Client: The target is the bacteriocin immunity protein from Streptococcus hyointestinalis.

Target sequence: MKEKETALLMLDNLLADQTIQDNPTLYQLFELGRKRVQNVQKEPELNMVLASISSDLSRYLMLHKYKAPQSAISFGYWVSKYPHKWQGFFPTLQMLAMSLLGMFK

Starting nanobody, numbered sequentially along the chain: QVQLVESGGGLVQAGGSLRLSCAASRSISNIDYMGWYRQAPGKQRELVADINKGGIADYADSVKGRFTIARDNAKNTAYLQMNSLKPEDTAVYYCNAVSYSGPPRELWGQGTQVTVSS

Folding the sequences together gives this model.
């Protein structure tokens, strides 16, 4: 799968990035994500793994006042583009907003 | 209807510890995240600790190093160990669970009071 190889390359670059290495939480998230992408056999499985990485990063941003290393933000943008039919069941902008409203209730 | 039930709150002196528990009222599957929010009087509710299905925990800066979240995926139960408590930690603590598998769901508990005295 071409998308699998692209994801592995991007995750390898993230794990080598000093700003990620200095952030143990993000390093753990991306390390787990890379391991899961490595083990993917089929495209629907890849889409689910990528969606879960996107969700993990979204929750990280929410906890850290929307601050993250630029490389993590750039990766987050890339991973959020894949694949929309699974994102009907994963955190969307609306689910993120509902979590933020929980903070303001 | 599934409900989350918190327990373990109470009154404690500054520097003390409490352990909160959160369990579902009946079996549920596919919980992707469990987390703890808190709301102090006159303040907005804030997420303070979160743990994903893979066991990776994360914390707000205000509690990092003092609070530890854990989950038991088989029982859909979350725990919040709160050490070195400060008066600023006084709040109602709410358990939250989110499922993104299948139809998205978000579950909340009714809250448990934590009061930290000087």
């Amino acid at each position: 799968m071409k998308e699998k190889e692209t994801a592995l390359l991007m995750l390898d670059n993230l794990l080598a990035d000093q700003t990620i290495q200095d952030n143990p939480t993000l390093y753990q998230l991306f390390e787990l994500g890379r391991k899961r992408v490595q083990n993917v056999q089929k495209e629907p499985e890849l889409n689910m793994v990528l969606a879960s990485i996107s969700s993990d990063l979204s929750r990280y941003l929410m906890l850290h006042k929307y601050k993250a290393p630029q490389s993590a933000i750039s990766f987050g943008y890339w991973v959020s583009k894949y694949p929309h039919k699974w994102q009907g069941f994963f955190p969307t902008l609306q689910m993120l907003a509902m979590s933020l409203l929980g903070m303001f209730k | 209807q599934v409900q989350l039930v918190e327990s373990g709150g109470g009154l404690v002196q500054a520097g003390g510890s409490l352990r909160l528990s959160c369990a579902a009222s009946r079996s549920i599957s596919n919980i992707d995240y469990m987390g703890w929010y808190r709301q102090a009087p006159g303040k907005q509710r804030e997420l303070v600790a979160d743990i994903n299905k893979g066991g990776i925990a994360d914390y707000a800066d205000s509690v990092k190093g003092r609070f530890t979240i854990a989950r038991d995926n088989a029982k859909n139960t979350a725990y919040l160990q709160m050490n070195s408590l400060k008066p600023e930690d006084t709040a109602v603590y709410y358990c939250n669970a989110v499922s993104y598998s299948g139809p998205p769901r978000e579950l909340w508990g009714q809250g448990t009071q934590v009061t930290v005295s000087s």

Consultant: Everything said here about structures and binding comes from computational prediction, not measurement.

Client: The first round is I56L, in the nanobody's CDR2. The isoleucine rests against the target's Q28, L29 and L32. How does leucine fare?

Consultant: The swap is computed to be unfavorable, so the starting sequence remains the working design. Leucine keeps only target Q28, and the nanobody shifts, gaining contacts with target R59 and S52 while losing others, including T25. Isoleucine branches closer to the backbone, a shape that probably fits this helical patch better.

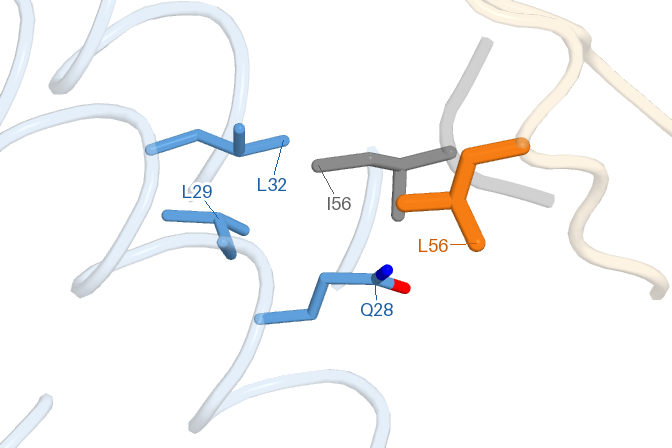
I56L beside target Q28, L29 and L32, with the old side chain in gray, the new one in orange and target residues in blue. Dashes in these pictures mark polar contacts in a single prediction; the text follows the consensus of the predictions, so the two can differ.

Client: What about N52D with P103Q? In CDR2, N52 hydrogen-bonds to target D56, while P103 in CDR3 has no steady partner.

Consultant: This pair is expected to reduce affinity sharply and is dropped. No reliable binding arrangement emerges. An aspartate facing target D56 would replace a hydrogen-bond donor with a repelling charge, a plausible cause, though losing the proline may also matter.

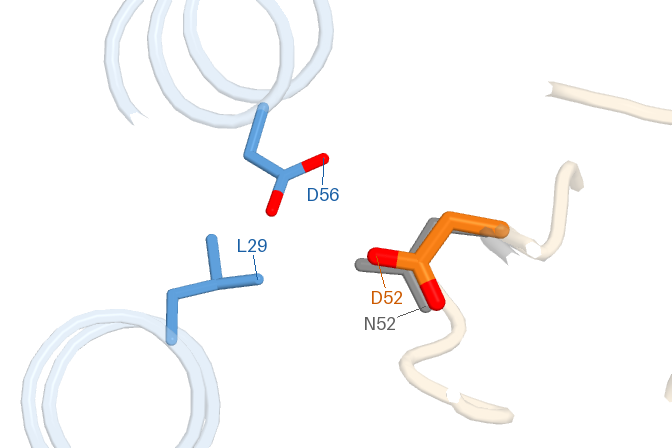
N52D near target L29 and D56, with the variant laid onto the earlier design's pose.

Client: And E106L? That CDR3 glutamate makes no consistent contact with the target.

Consultant: It is computed to be strongly unfavorable, and E106 stays. The nanobody can no longer be placed with confidence, which the contacts do not explain.

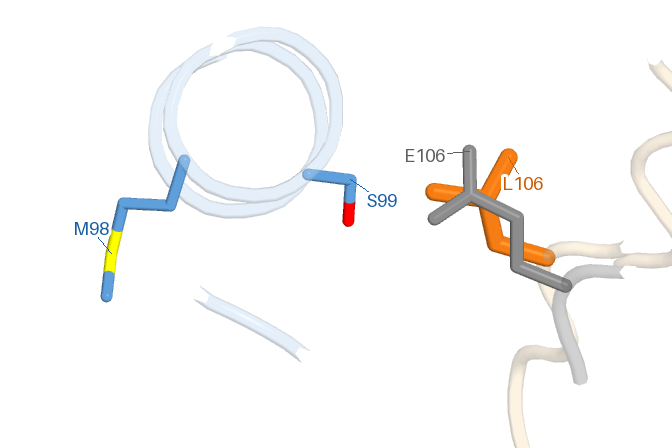
E106L, shown with target M98 and S99.

Client: Suppose the nanobody's N52, with its hydrogen bond to target D56, is changed alone, as N52S.

Consultant: Expected affinity falls steeply, so the working design keeps asparagine. The variant has no dependable position on the target. Serine can donate a hydrogen bond, but it may be too short to reach the carboxylate.

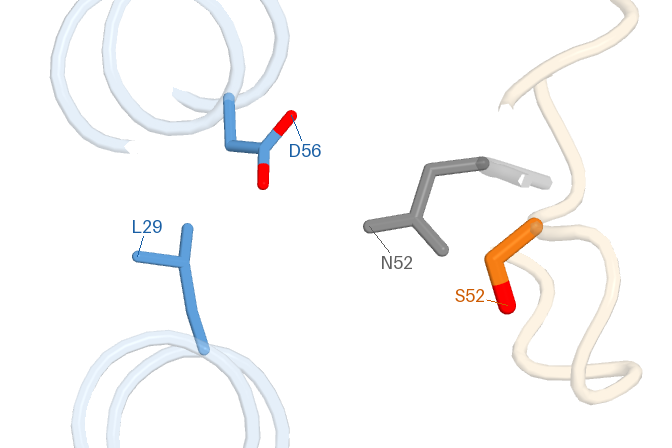
N52S, shown with target L29 and D56.

Client: Next come N96D and Y100F, both in CDR3. N96 grazes target R59, and Y100 lies against target S55 and F90.

Consultant: Together they are computed to be highly unfavorable, and neither is kept. The modelled complex is too uncertain to give new contacts. One swap adds a negative charge and the other removes a hydroxyl, and their effects cannot be separated here.

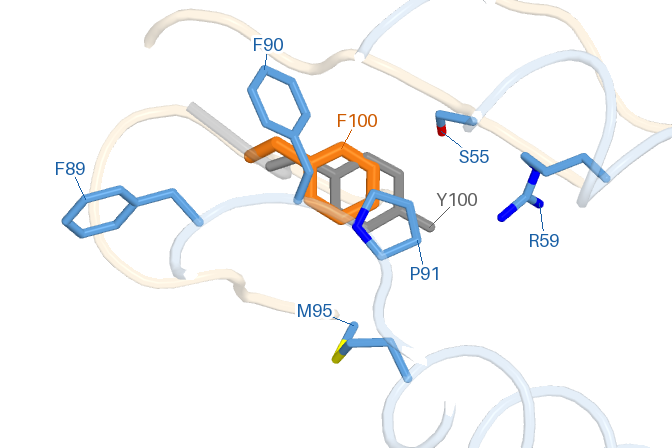
Y100F among target S55, R59, F89 and F90, with the variant superimposed on the earlier design's pose.

Client: What does Y33H do in CDR1? The tyrosine hydrogen-bonds to the side chains and backbone of target S55 and D56, and presses against both residues and target R59.

Consultant: It is expected to enhance affinity greatly, and it enters the working design. Histidine gives up the backbone bonds but keeps the side-chain bonds and the packing. Elsewhere, the nanobody's L47 now leans on target R59, and its N96 hydrogen-bonds to that arginine. The smaller ring probably lets the surrounding surface settle closer while still satisfying the polar partners.

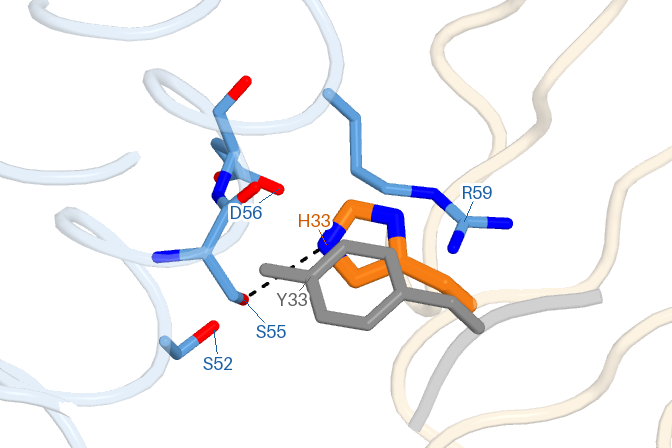
Y33H beside target S52, S55, D56 and R59.

Client: With H33 in place, how about Y100W? The nanobody's tyrosine now sits against target S55.

Consultant: Predicted affinity is essentially unchanged, so Y100 stays. Tryptophan keeps target S55 and also reaches W86, F89 and F90. The added aromatic contact may be offset by the cost of fitting a larger ring.

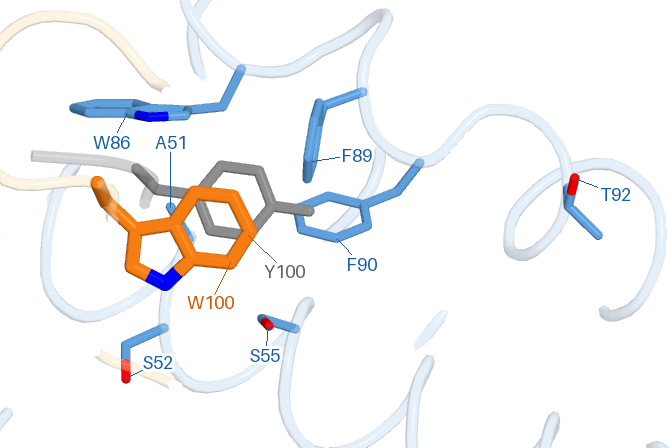
Y100W among target S55, W86, F89 and F90.

Client: G35D puts a side chain on a CDR1 position that only brushes target R59. What follows?

Consultant: The swap is computed to be about neutral and is not adopted. The aspartate meets target R59 and forms a salt bridge. That arginine already pairs with the nanobody's D50, so another acid may only just repay the cost of shedding its water.

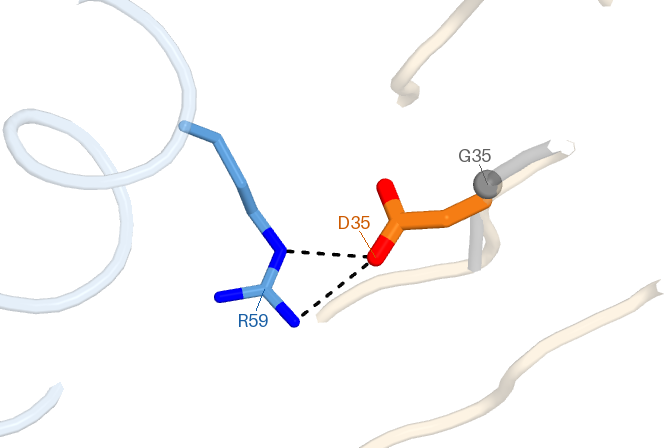
G35D, shown with target R59.

Client: And P104V in CDR3? The proline makes only glancing contact with target F89.

Consultant: No real change in affinity is expected, and the working design stands. Valine finds no steady partner, though the nanobody's Y100 picks up target A51. The proline seems to contribute little in this setting.

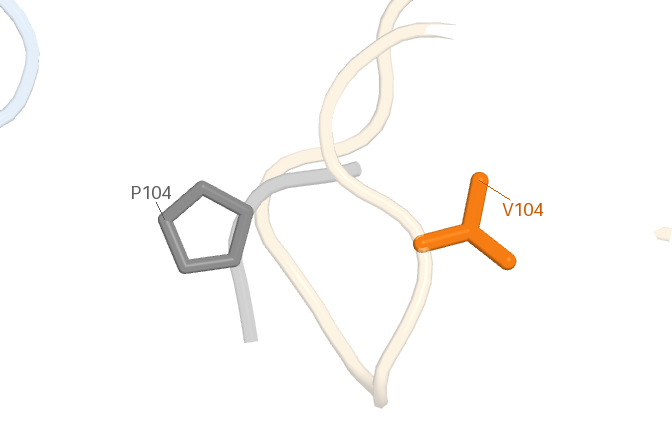
P104V, with the old binder laid onto the new pose and no target residue close enough to be drawn.

Client: This round applies N52S to the design carrying H33. The asparagine still hydrogen-bonds to target D56.

Consultant: Here too it is computed to be strongly unfavorable, and N52 is retained. The serine makes no lasting contact. The nanobody's Y100 gains a hydrogen bond to target D56, but its H33 loses target S55 and its D50 loses packing against target R59. Asparagine's reach may therefore help hold the neighboring contacts in register.

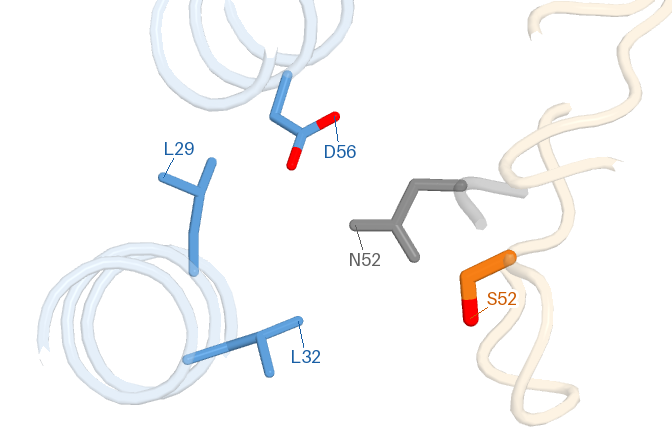
N52S near target L29, L32 and D56.

Client: What of D50A with I56P, both in CDR2? D50 lies against target R59 in a salt bridge, and I56 covers target Q28, L29 and L32.

Consultant: A large reduction in affinity is expected, so both are discarded. No trustworthy complex is predicted. Alanine cannot form the salt bridge, and proline offers less hydrophobic reach while constraining the backbone. Either or both could be responsible.

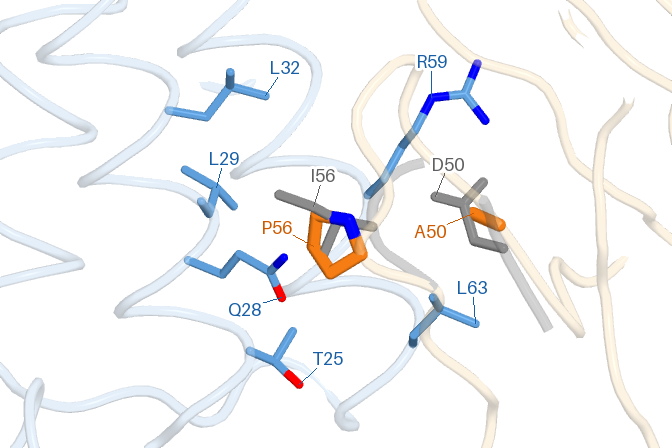
I56P and D50A, shown with target Q28, L29, L32 and R59.

Client: Then Y59L, also in CDR2, where the tyrosine just skims target L63 and H64?

Consultant: Computed affinity stays about level, and the tyrosine remains. Leucine skims the same residues, which suggests this peripheral side chain bears little of the load.

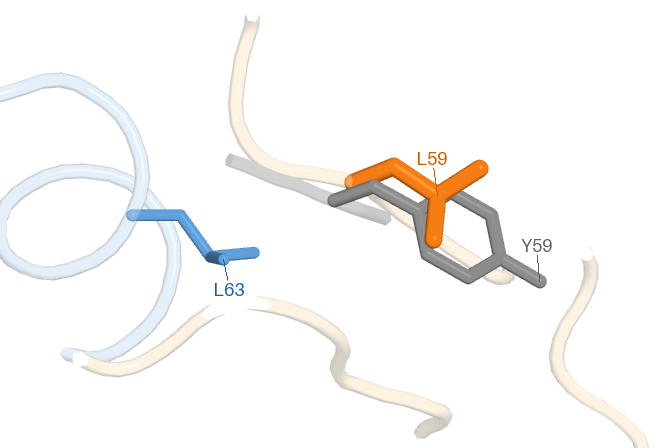
Y59L, shown with target L63.

Client: Now D32S and H33W in CDR1. D32 lightly touches target S52. H33 hydrogen-bonds to target S55 and D56 and nestles against them and R59.

Consultant: The combination is computed to be very unfavorable and is left behind, with no clear placement for the nanobody. Tryptophan may be too bulky for a site where histidine outperforms tyrosine, but D32S could share the blame.

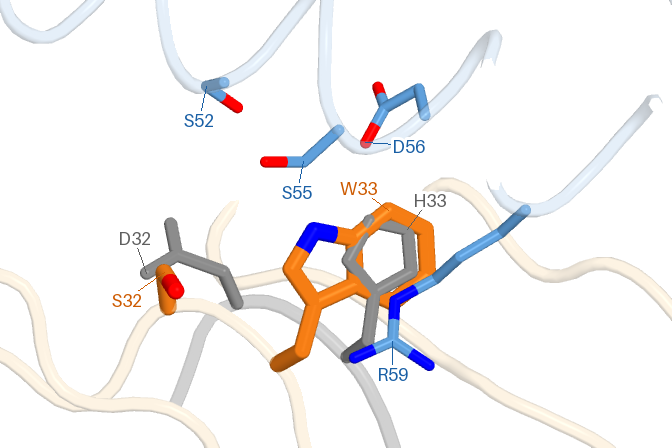
H33W and D32S beside target S52, S55, D56 and R59.

Client: How does K53I turn out? This CDR2 lysine has no stable contact with the target.

Consultant: It is expected to enhance affinity, and it joins Y33H in the working design. Isoleucine rests against target R36. The nanobody's D32 gains a salt bridge to that arginine and a hydrogen bond to target S52, and its Y100 reaches target A51. Removing a positive charge probably makes the arginine easier to approach, while a nonpolar side chain suits its hydrocarbon stem.

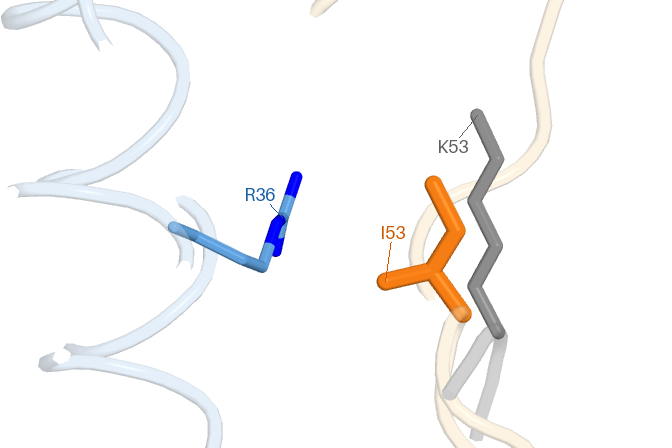
K53I, shown with target R36.

Client: What about P104E with E106K in CDR3? At this point P104 lies against target W86 and F89, and E106 has a faint contact with target R59.

Consultant: The pair is computed to be favorable, and both swaps are carried forward. E104 only brushes target W86 and G88, and K106 has no steady partner. The nanobody's H33 gains a hydrogen bond to target R59 but lets go of S55. Its D32 loses the salt bridge to target R36 and comes near the like-charged D56. These contacts do not readily explain the gain, and neither swap can be credited alone.

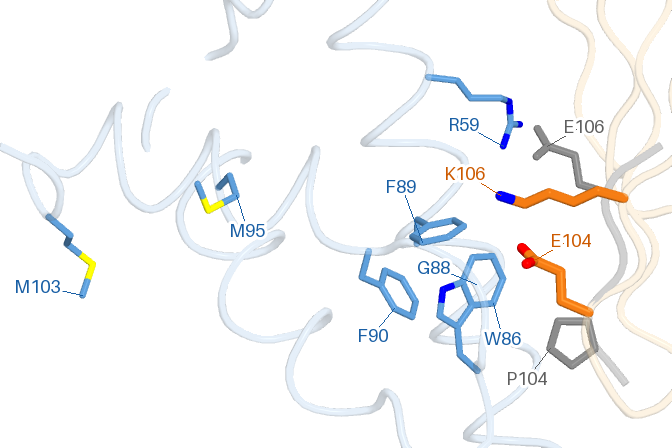
P104E and E106K, shown with target R59, W86, G88 and F89.

Client: And D58N with Y100W? In CDR2, D58 contacts target T25, L63 and H64, with a hydrogen bond to the histidine. The nanobody's Y100 now sits against target M48, S52 and W86.

Consultant: These swaps are expected to reduce affinity and are not taken up. Asparagine keeps target L63 and the hydrogen bond but loses packing with T25 and H64. Tryptophan keeps target M48 and W86 but loses S52, and the nanobody's framework Y37 parts from target M62. Since Y100W alone is about neutral in an earlier round, suspicion leans toward D58N, although the surroundings of position 100 have changed.

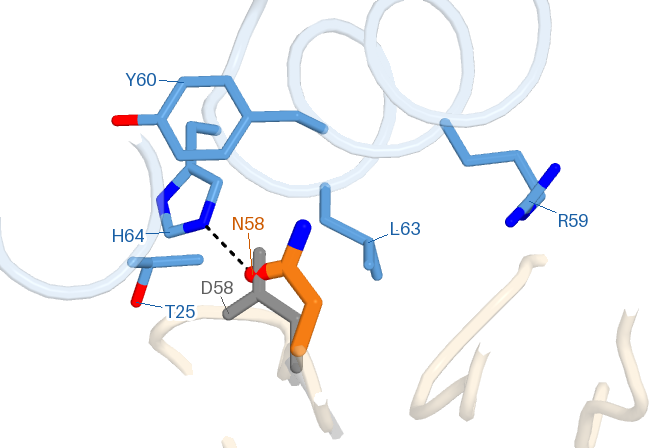
D58N among target T25, R59, Y60, L63 and H64.

Client: Which design comes out best overall?

Consultant: The one carrying Y33H, K53I, P104E and E106K. It is computed to be far more favorable than the start, and its interface is predicted with confidence.

Final sequence: QVQLVESGGGLVQAGGSLRLSCAASRSISNIDHMGWYRQAPGKQRELVADINIGGIADYADSVKGRFTIARDNAKNTAYLQMNSLKPEDTAVYYCNAVSYSGPERKLWGQGTQVTVSS

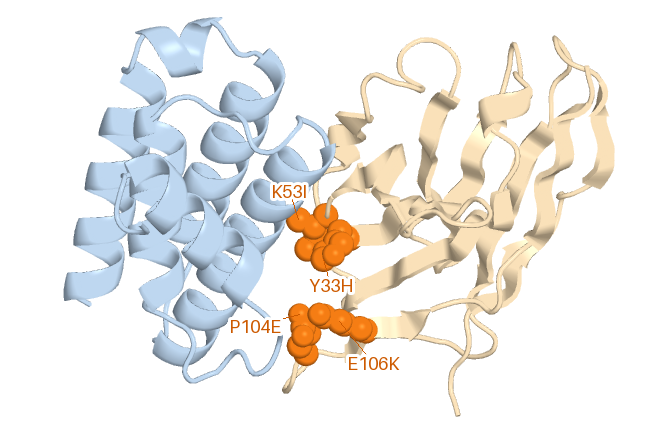
The whole final complex, with the target in pale blue, the binder in pale orange and the side chains that differ from the start as orange spheres.

Client: So what does this target want from a binder?

Consultant: The predictions favor a closely fitted polar center around target D56 and R59. On the nanobody, that means a compact histidine at 33, an asparagine at 52 long enough to donate a hydrogen bond to the aspartate, and probably an acid at 50 to pair with the arginine.

Around that center, they favor isoleucine at 56 against target Q28, L29 and L32, and isoleucine over lysine at 53 beside target R36. Aspartate at 58 appears to suit target T25, L63 and H64. The nanobody's Y37 and L47 cover the area around target M62, and its aromatic Y100 lies against target M48, S52 and W86. Its E104 and K106 are supported only as a pair.

The predictions argue against serine at 52, leucine at 56 and leucine at 106. Paired swaps also cast doubt, less firmly, on an acid at 52, tryptophan at 33 and proline at 56. Another acid at 35 or a larger ring at 100 adds contacts with no computed benefit, so fit at the central positions seems to matter more than extra contact.